Client: The target is a bacterial nucleotidyltransferase: MFGLDDKEIQAIKVVLNSNNITKSIVFGSRAKGNYKKSSDVDIAIIGNERKIAYQLNEEGNLPYFFDIINLQKITNKNLLAHIDRVGKEI

The starting antibody Fv, numbered sequentially along each chain, is: VH: QVQLVQSGAEVKKPGASVKVSCKAFGYTPIIAGFHWVRQAPGQGLEWVGWIAPKLGHFRYAQKFQGRVTMTRDTSISTAYMELSRLRSDDTAVYYCARIDGDLGYAYASWGQGTMVTVSS VL: DIQMTQSPSSVSASVGDRVTIACQASQYTHFERNWYQQRPGKAPQLLIYKLSSLHSGVPSRFSGSGSGTDFTLTINSLQPEDFATYYCQQATLTSATFGGGTKLEIK

Structure prediction before any mutation:
């Protein structure tokens, strides 16, 4: 799922849950299914996106780069439409 | 407030390697990795890569894959960038920069730059 | 790969003029959008972060705006200290791309 194995998905969920993140949506190529191995993992959340980005990129042992955005701060209509069309909860 | 101090200018021959250091002084925000940016004479800014301070995760621009190595020594608050197999078009000023957590992902602190000259 | 086009590459202007510098990405991203000023022989300095927020100590004659793939830096009523090179940037925590730069020269 998302080009990630089950252990990797669980590791992401541990970070999200430990920060009380209840809304988290994978978007971008890993949600569309056209990802490369090197593709970033793009996640929209409700919460402190900078703290989650730091924990996943700086403190995690996952072999990916994470882009974390705040779902409530998105103003671009094309991005909102993309997330609505292809976004998948994690 | 963070001050970044870089190592001195280097003159190298083609084929050699160079290692530039960047030492951080003062308050260091928790999310502060080190970014490296270079600028050839009369040219624009070019991102080289990033290194995380805690676990040493790194990301390099595709152009530098296989030639750049970024490391850090947290005990002395110092990041390093090493560029190998130097060629004349690697002549540039190399900057280190850091993100301030309150300013998003913008580079609020820059080192003074290290001039690397590659000539035969 | 996302390409950034910054225009113009240079501009001549007089003290008191209004100047607008533009950056255009080849496609929309969620990346943060920042502006830097660089004086000759100096390191770049942060000017504007998160599209439109002025960094501490930056005069109010500087402003940033944009939407979609485009964002701009505007300088109202140029001062002598504003003649420098300006760079746009898109950034994430782990990566960045800079525009090609705009050299602002005194007329």
């Amino acid at each position: 799922m998302f080009g990630l194995d089950d252990k990797e998905i669980q590791a992401i969920k541990v970070v999200l849950n430990s920060n009380n993140i209840t809304k988290s949506i994978v978007f971008g190529s890993r949600a569309k299914g056209n990802y490369k191995k090197s593709s970033d993992v793009d996640i929209a959340i409700i919460g402190n996106e900078r703290k989650i980005a730091y924990q996943l990129n700086e403190e995690g042992n996952l072999p990916y780069f994470f882009d974390i955005i705040n779902l409530q701060k998105i103003t671009n209509k094309n991005l909102l439409a993309h997330i609505d069309r292809v976004g998948k909860e994690i | 407030q963070v001050q970044l101090v870089q190592s001195g200018a280097e003159v190298k021959k083609p084929g050699a390697s160079v290692k530039v250091s960047c030492k951080a002084f003062g308050y260091t925000p928790i999310i502060a990795g080190f970014h490296w940016v270079r600028q050839a004479p009369g040219q624009g800014l070019e991102w080289v890569g990033w290194i995380a301070p805690k676990l040493g995760h790194f990301r390099y621009a595709q152009k530098f894959q296989g030639r750049v190595t970024m490391t850090r020594d947290t005990s002395i608050s110092t990041a390093y960038m090493e560029l190998s197999r130097l060629r004349s078009d690697d002549t540039a000023v190399y900057y280190c920069a850091r993100i301030d957590g309150d300013l998003g992902y913008a580079y609020a602190s820059w080192g003074q730059g290290t001039m690397v000259t590659v000539s035969s | 790969d996302i390409q950034m086009t910054q225009s113009p590459s240079s501009v001549s202007a007089s003290v008191g003029d209004r100047v607008t510098i533009a950056c255009q990405a080849s496609q929309y991203t969620h990346f943060e959008r920042n502006w830097y000023q660089q004086r000759p022989g100096k390191a770049p300095q942060l000017l504007i972060y998160k599209l439109s927020s002025l960094h501490s100590g930056v005069p109010s004659r500087f402003s940033g705006s944009g939407s979609g793939t485009d964002f701009t830096l505007t300088i109202n009523s140029l001062q002598p200290e504003d003649f420098a090179t300006y760079y746009c940037q898109q950034a994430t925590l782990t990566s960045a791309t800079f525009g090609g730069g705009t050299k602002l020269e005194i007329k």

Consultant: Every structure and change in binding described here is a prediction, not a measurement.

Client: True or false: relative to the start, VH G104→Q with VL L93→F would favor binding.

Consultant: False; the pair is predicted to disfavor it. At the start, the VH G104 backbone hydrogen-bonds to target R50, and VL L93 rests against helical target residues A53 and N57. The variant has no reliable modelled pose. Added bulk may be the trouble, but neither replacement can be singled out.

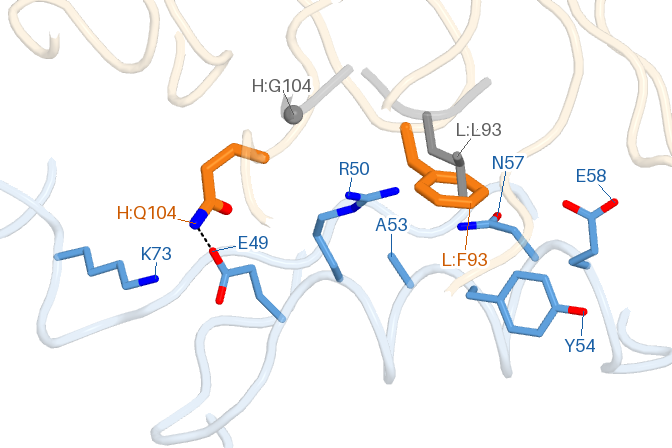
VH G104→Q and VL L93→F near target R50, A53 and N57, with old side chains gray, new ones orange and target residues blue. In every panel, a dashed line is a polar contact in that particular model; a bond that most other predictions lack is treated as absent in the text.

Client: If we make VH I31→W and VH R59→F, do we lose affinity?

Consultant: Yes, predicted affinity falls sharply. VH I31 lies against target Y54, while VH R59 forms a salt bridge with target D40 and touches target F65. Phenylalanine cannot keep that bridge, which may contribute, but the variant's placement is too uncertain to tell.

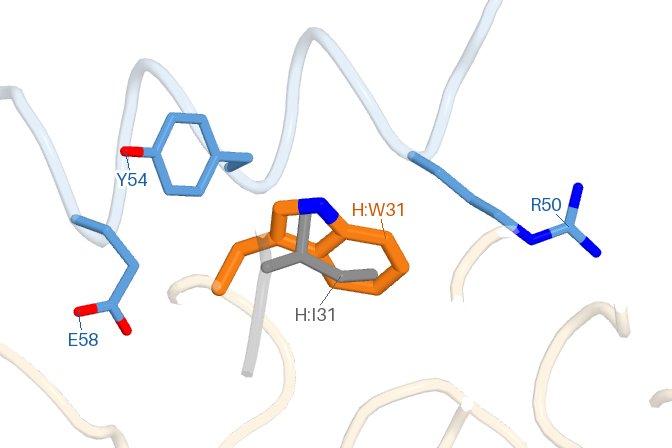
VH I31→W near target R50, Y54 and E58.

Client: Does VL Y28→M with VL T94→M improve binding?

Consultant: No, it makes predicted binding far worse. VL Y28 covers target N76 and L79, and VL T94 fits against target N57 and F65. Flexible methionines may substitute poorly for a flat ring and a compact branched side chain, though no dependable pose shows this.

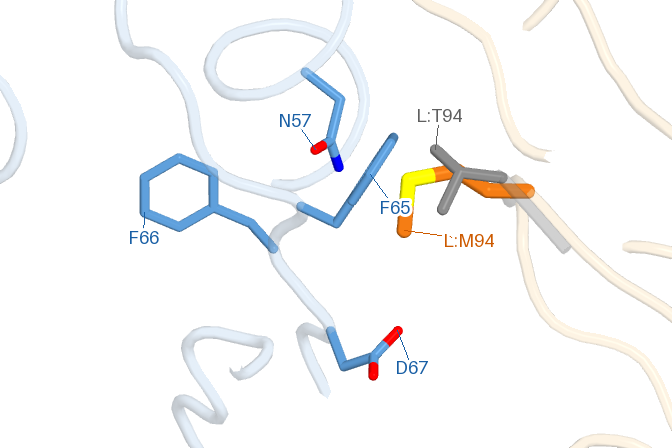
VL T94→M near target N57, F65 and D67.

Client: Is binding worse or better with VH I31→Y?

Consultant: Neither; it is predicted to be about unchanged. This CDR-H1 position trades contact with target Y54 for target R50, and VL H30 gains a hydrogen bond to target D67. The changes seem to balance, and the start remains the current lead.

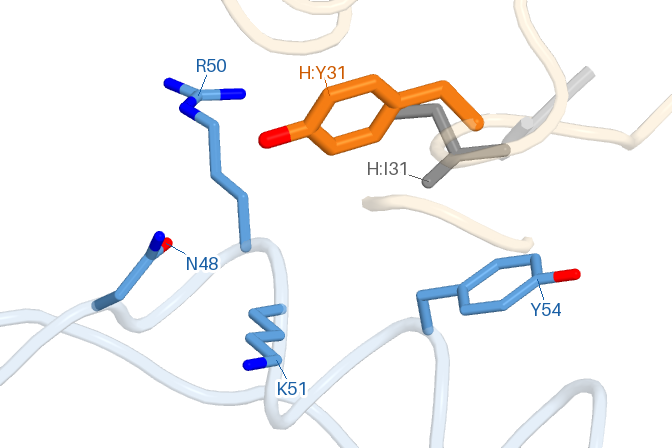
VH I31→Y near target R50 and Y54.

Client: True or false: VL T94→W would favor binding.

Consultant: False; it is expected to disfavor binding strongly, and no trustworthy pose emerges. Both variants that enlarge this CDR-L3 threonine fare badly, suggesting limited room beside target N57 and F65.

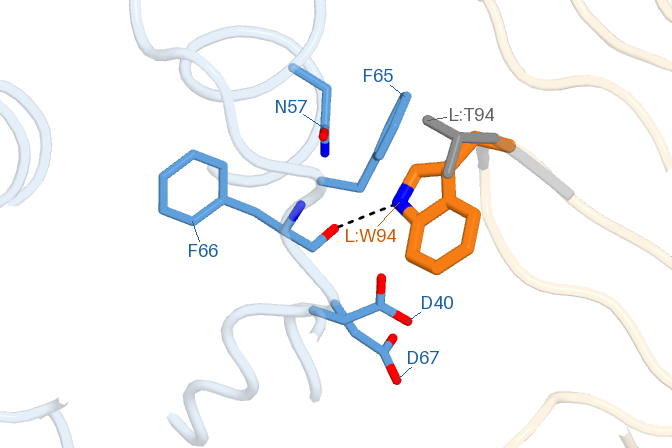
VL T94→W near target N57 and F65.

Client: If we make VH L55→N, do we lose affinity?

Consultant: No, we gain a great deal in the prediction, and this becomes the current lead. In CDR-H2, leucine simply leans on target E59. Asparagine keeps that contact, adds target E58, and hydrogen-bonds to the backbone of target N57, E58 and G60. Its small amide probably suits the backbone groups exposed where the helix ends. Nearby, VH W50 gains a hydrogen bond to target E58, and VH H57 shifts its bond from target G60 to N57.

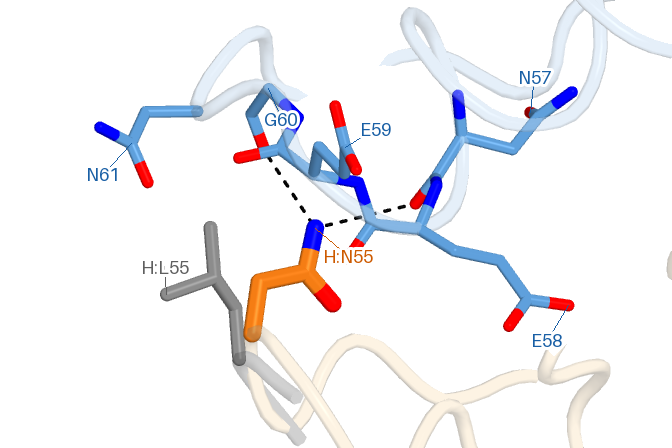
VH L55→N near target N57, E58, E59 and G60.

Client: Does VH G101→S with VH G104→A improve binding?

Consultant: No, it's roughly neutral as modelled, so the current lead stays. VH position 101 keeps its backbone hydrogen bond to target R50, and VH position 104 still only grazes that arginine. CDR-H3 seems to accept small side chains here without benefiting.

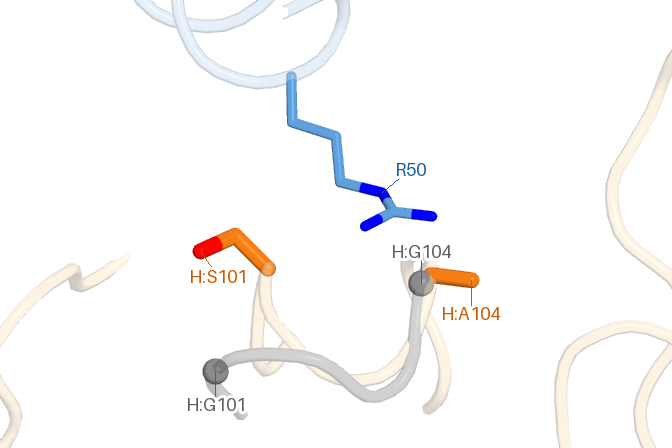
VH G101→S and VH G104→A near target R50.

Client: Is binding worse or better with VH K54→P and VH G101→Y?

Consultant: Much worse, by prediction. The tyrosine keeps the backbone bond to target R50 and adds packing against target R50 and Y54. But proline gives up the lysine's salt bridge to target E59, and neighboring VH N55 loses some of its hold on target E58. Disruption of CDR-H2 is plausible, though the replacements are not separated.

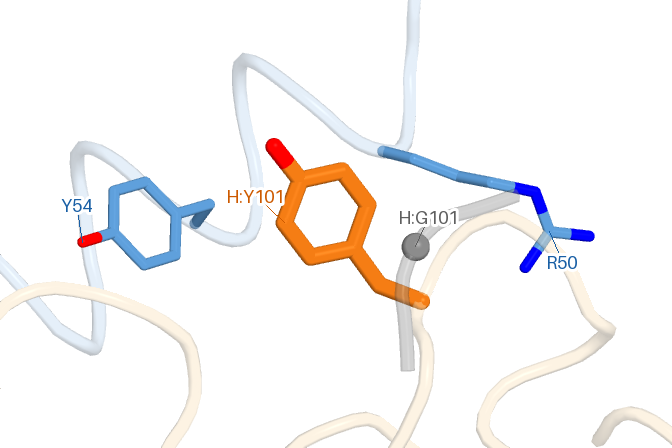
VH G101→Y near target R50 and Y54, with the old binder laid onto the new pose.

Client: True or false: relative to the current lead, VH H57→K with VL S95→R would favor binding.

Consultant: True, predicted binding improves, and both are carried forward. Histidine bonds to the backbone of target N57; lysine also reaches the backbone of target L62 and Y64 while staying against target F65. Its charged tip is well suited to carbonyl oxygens. VL R95 forms a salt bridge with target D40, where serine had no lasting contact. Either or both could explain the gain, which comes despite VH W50 losing its hydrogen bond.

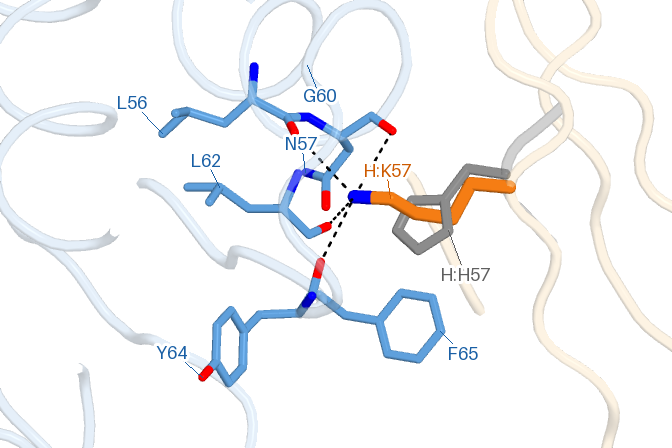
VH H57→K near target N57, L62, Y64 and F65.

Client: If we make VH I30→S and VH G101→L, do we lose affinity?

Consultant: No, we are predicted to gain it, and this variant becomes the current lead. VH I30 only brushes target Y54, so serine gives up little. Leucine exchanges the glycine's backbone bond to target R50 for contact with target Y54, which VH A32 now also meets. VH W50 touches target N57 and regains its bond to target E58. Better nonpolar cover for the tyrosine ring may help, but neither replacement is tested alone.

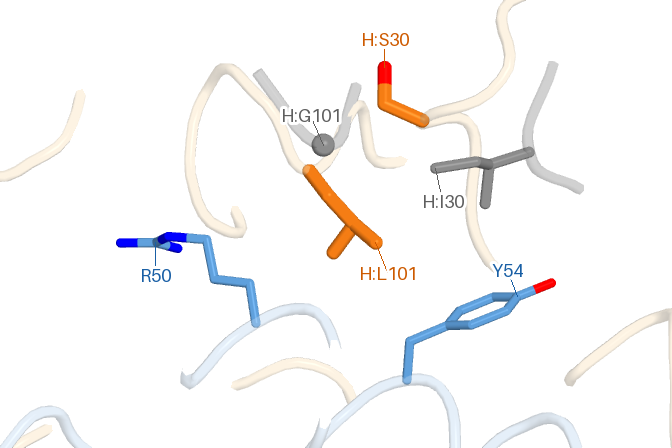
VH I30→S and VH G101→L near target R50 and Y54.

Client: Does VH W50→E with VH Y105→E improve binding?

Consultant: No, computed binding is far worse. VH E105 makes a salt bridge with target R50 in place of tyrosine packing. However, VH E50 abandons the tryptophan's contacts with target N57, E58 and F65 and puts a negative charge beside target E58. Lost packing and repulsion probably outweigh the new bridge.

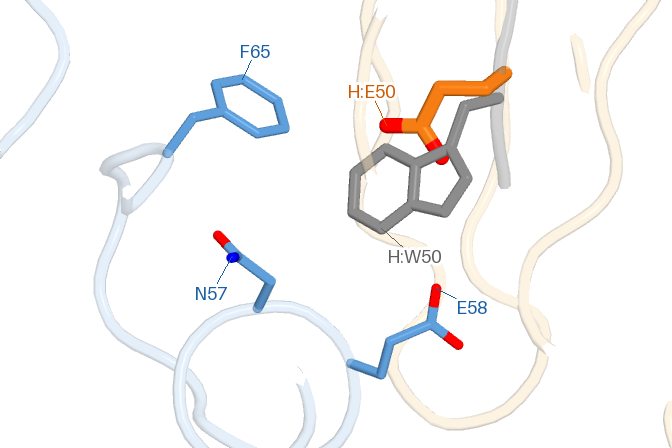
VH W50→E near target N57, E58 and F65.

Client: Is binding worse or better with VH G104→D and VL T92→K?

Consultant: Neither; predicted binding hardly moves, and the current lead stays. Where glycine scarcely reaches target R50, aspartate forms a salt bridge, but it also approaches the like-charged target E49, and VL E32 loses its own bridge to target R50. The lysine lies against target D67, as threonine does. Gains and losses appear to cancel.

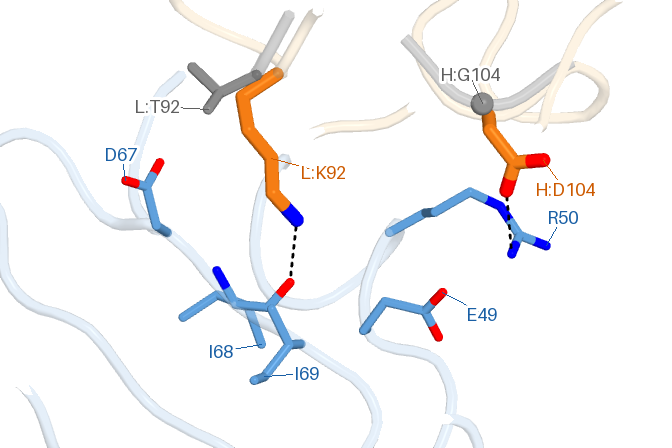
VH G104→D and VL T92→K near target E49, R50 and D67.

Client: True or false: VH F58→I with VL L93→R would favor binding.

Consultant: False; the prediction is a large loss. Either residue at VH position 58 only skims target F65. VL L93 nestles against target A53, Y54 and N57, and arginine keeps only the first of these while bridging to target E58. VH G33 loses its backbone bond to that glutamate, and VH A32 and VH W50 lose packing too. The arginine is the likelier cause, perhaps because a long, charged side chain unsettles a snug patch.

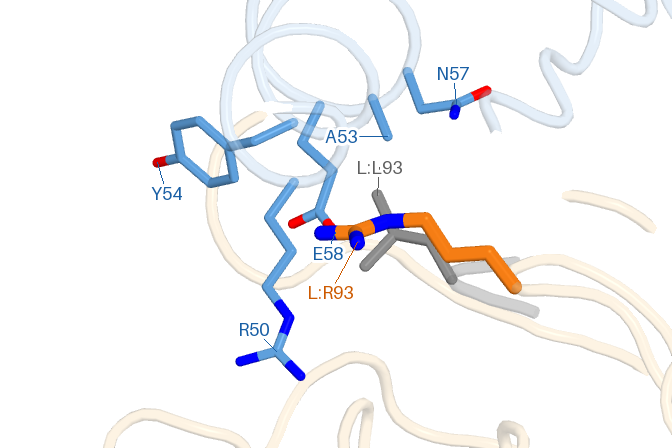
VL L93→R near target A53, Y54, N57 and E58.

Client: If we make VH W50→Y, do we lose affinity?

Consultant: No, predicted affinity is kept, although the current lead retains tryptophan. Tyrosine no longer touches target N57, but it still hydrogen-bonds to target E58 and sits against target E58 and F65. An aromatic ring with a hydrogen-bond donor seems sufficient.

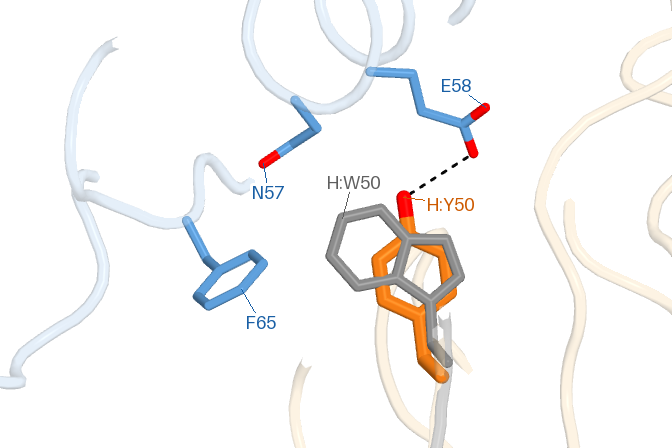
VH W50→Y near target N57, E58 and F65.

Client: Does VH K57→E improve binding?

Consultant: No, it makes modelled binding worse. In the current lead, lysine bonds to the backbone of target L56, N57, L62 and Y64 and lies along target F65. Glutamate makes only glancing contact with target N57 and L62, presumably because it cannot donate hydrogen bonds to carbonyls.

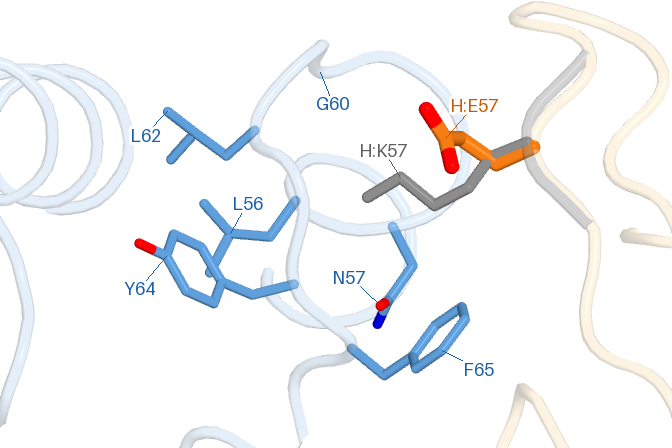
VH K57→E near target L56, N57, L62 and Y64.

Client: Which design ranks highest overall?

Consultant: The one carrying VH I30→S, L55→N, H57→K and G101→L, with VL S95→R. It is predicted to bind far better than the start, with a confidently modelled interface: VH: QVQLVQSGAEVKKPGASVKVSCKAFGYTPSIAGFHWVRQAPGQGLEWVGWIAPKNGKFRYAQKFQGRVTMTRDTSISTAYMELSRLRSDDTAVYYCARIDLDLGYAYASWGQGTMVTVSS VL: DIQMTQSPSSVSASVGDRVTIACQASQYTHFERNWYQQRPGKAPQLLIYKLSSLHSGVPSRFSGSGSGTDFTLTINSLQPEDFATYYCQQATLTRATFGGGTKLEIK

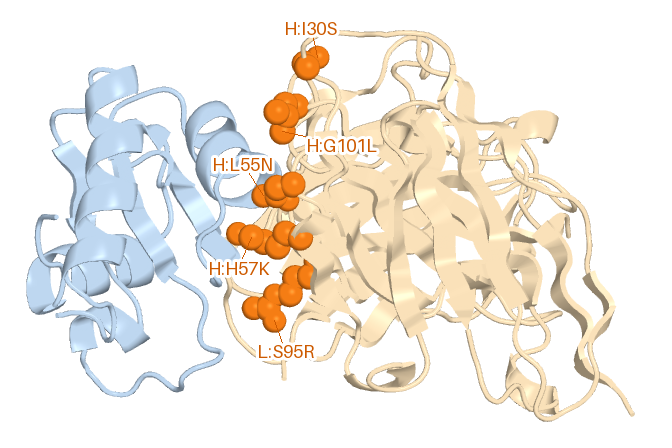
The whole final complex, with the target pale blue, the binder pale orange and side chains that differ from the start as orange spheres.

Client: What does this target want from a binder?

Consultant: The predictions favor hydrogen-bond donors facing the backbone at the target's helix end and following loop: asparagine at VH 55, the clearest single gain, and lysine at VH 57. They favor tryptophan or tyrosine at VH 50, against target E58 and F65. Evidence from paired replacements also supports leucines at VH 101 and VL 93 around target Y54, and positive side chains at VH 54 for target E59 and at VH 59 and VL 95 for target D40.

They favor keeping VL 94 small and avoiding glutamate at VH 57 and probably VH 50. A new salt bridge is not enough by itself: variants that gain one while sacrificing packing or approaching a like charge are predicted to bind no better, and often much worse.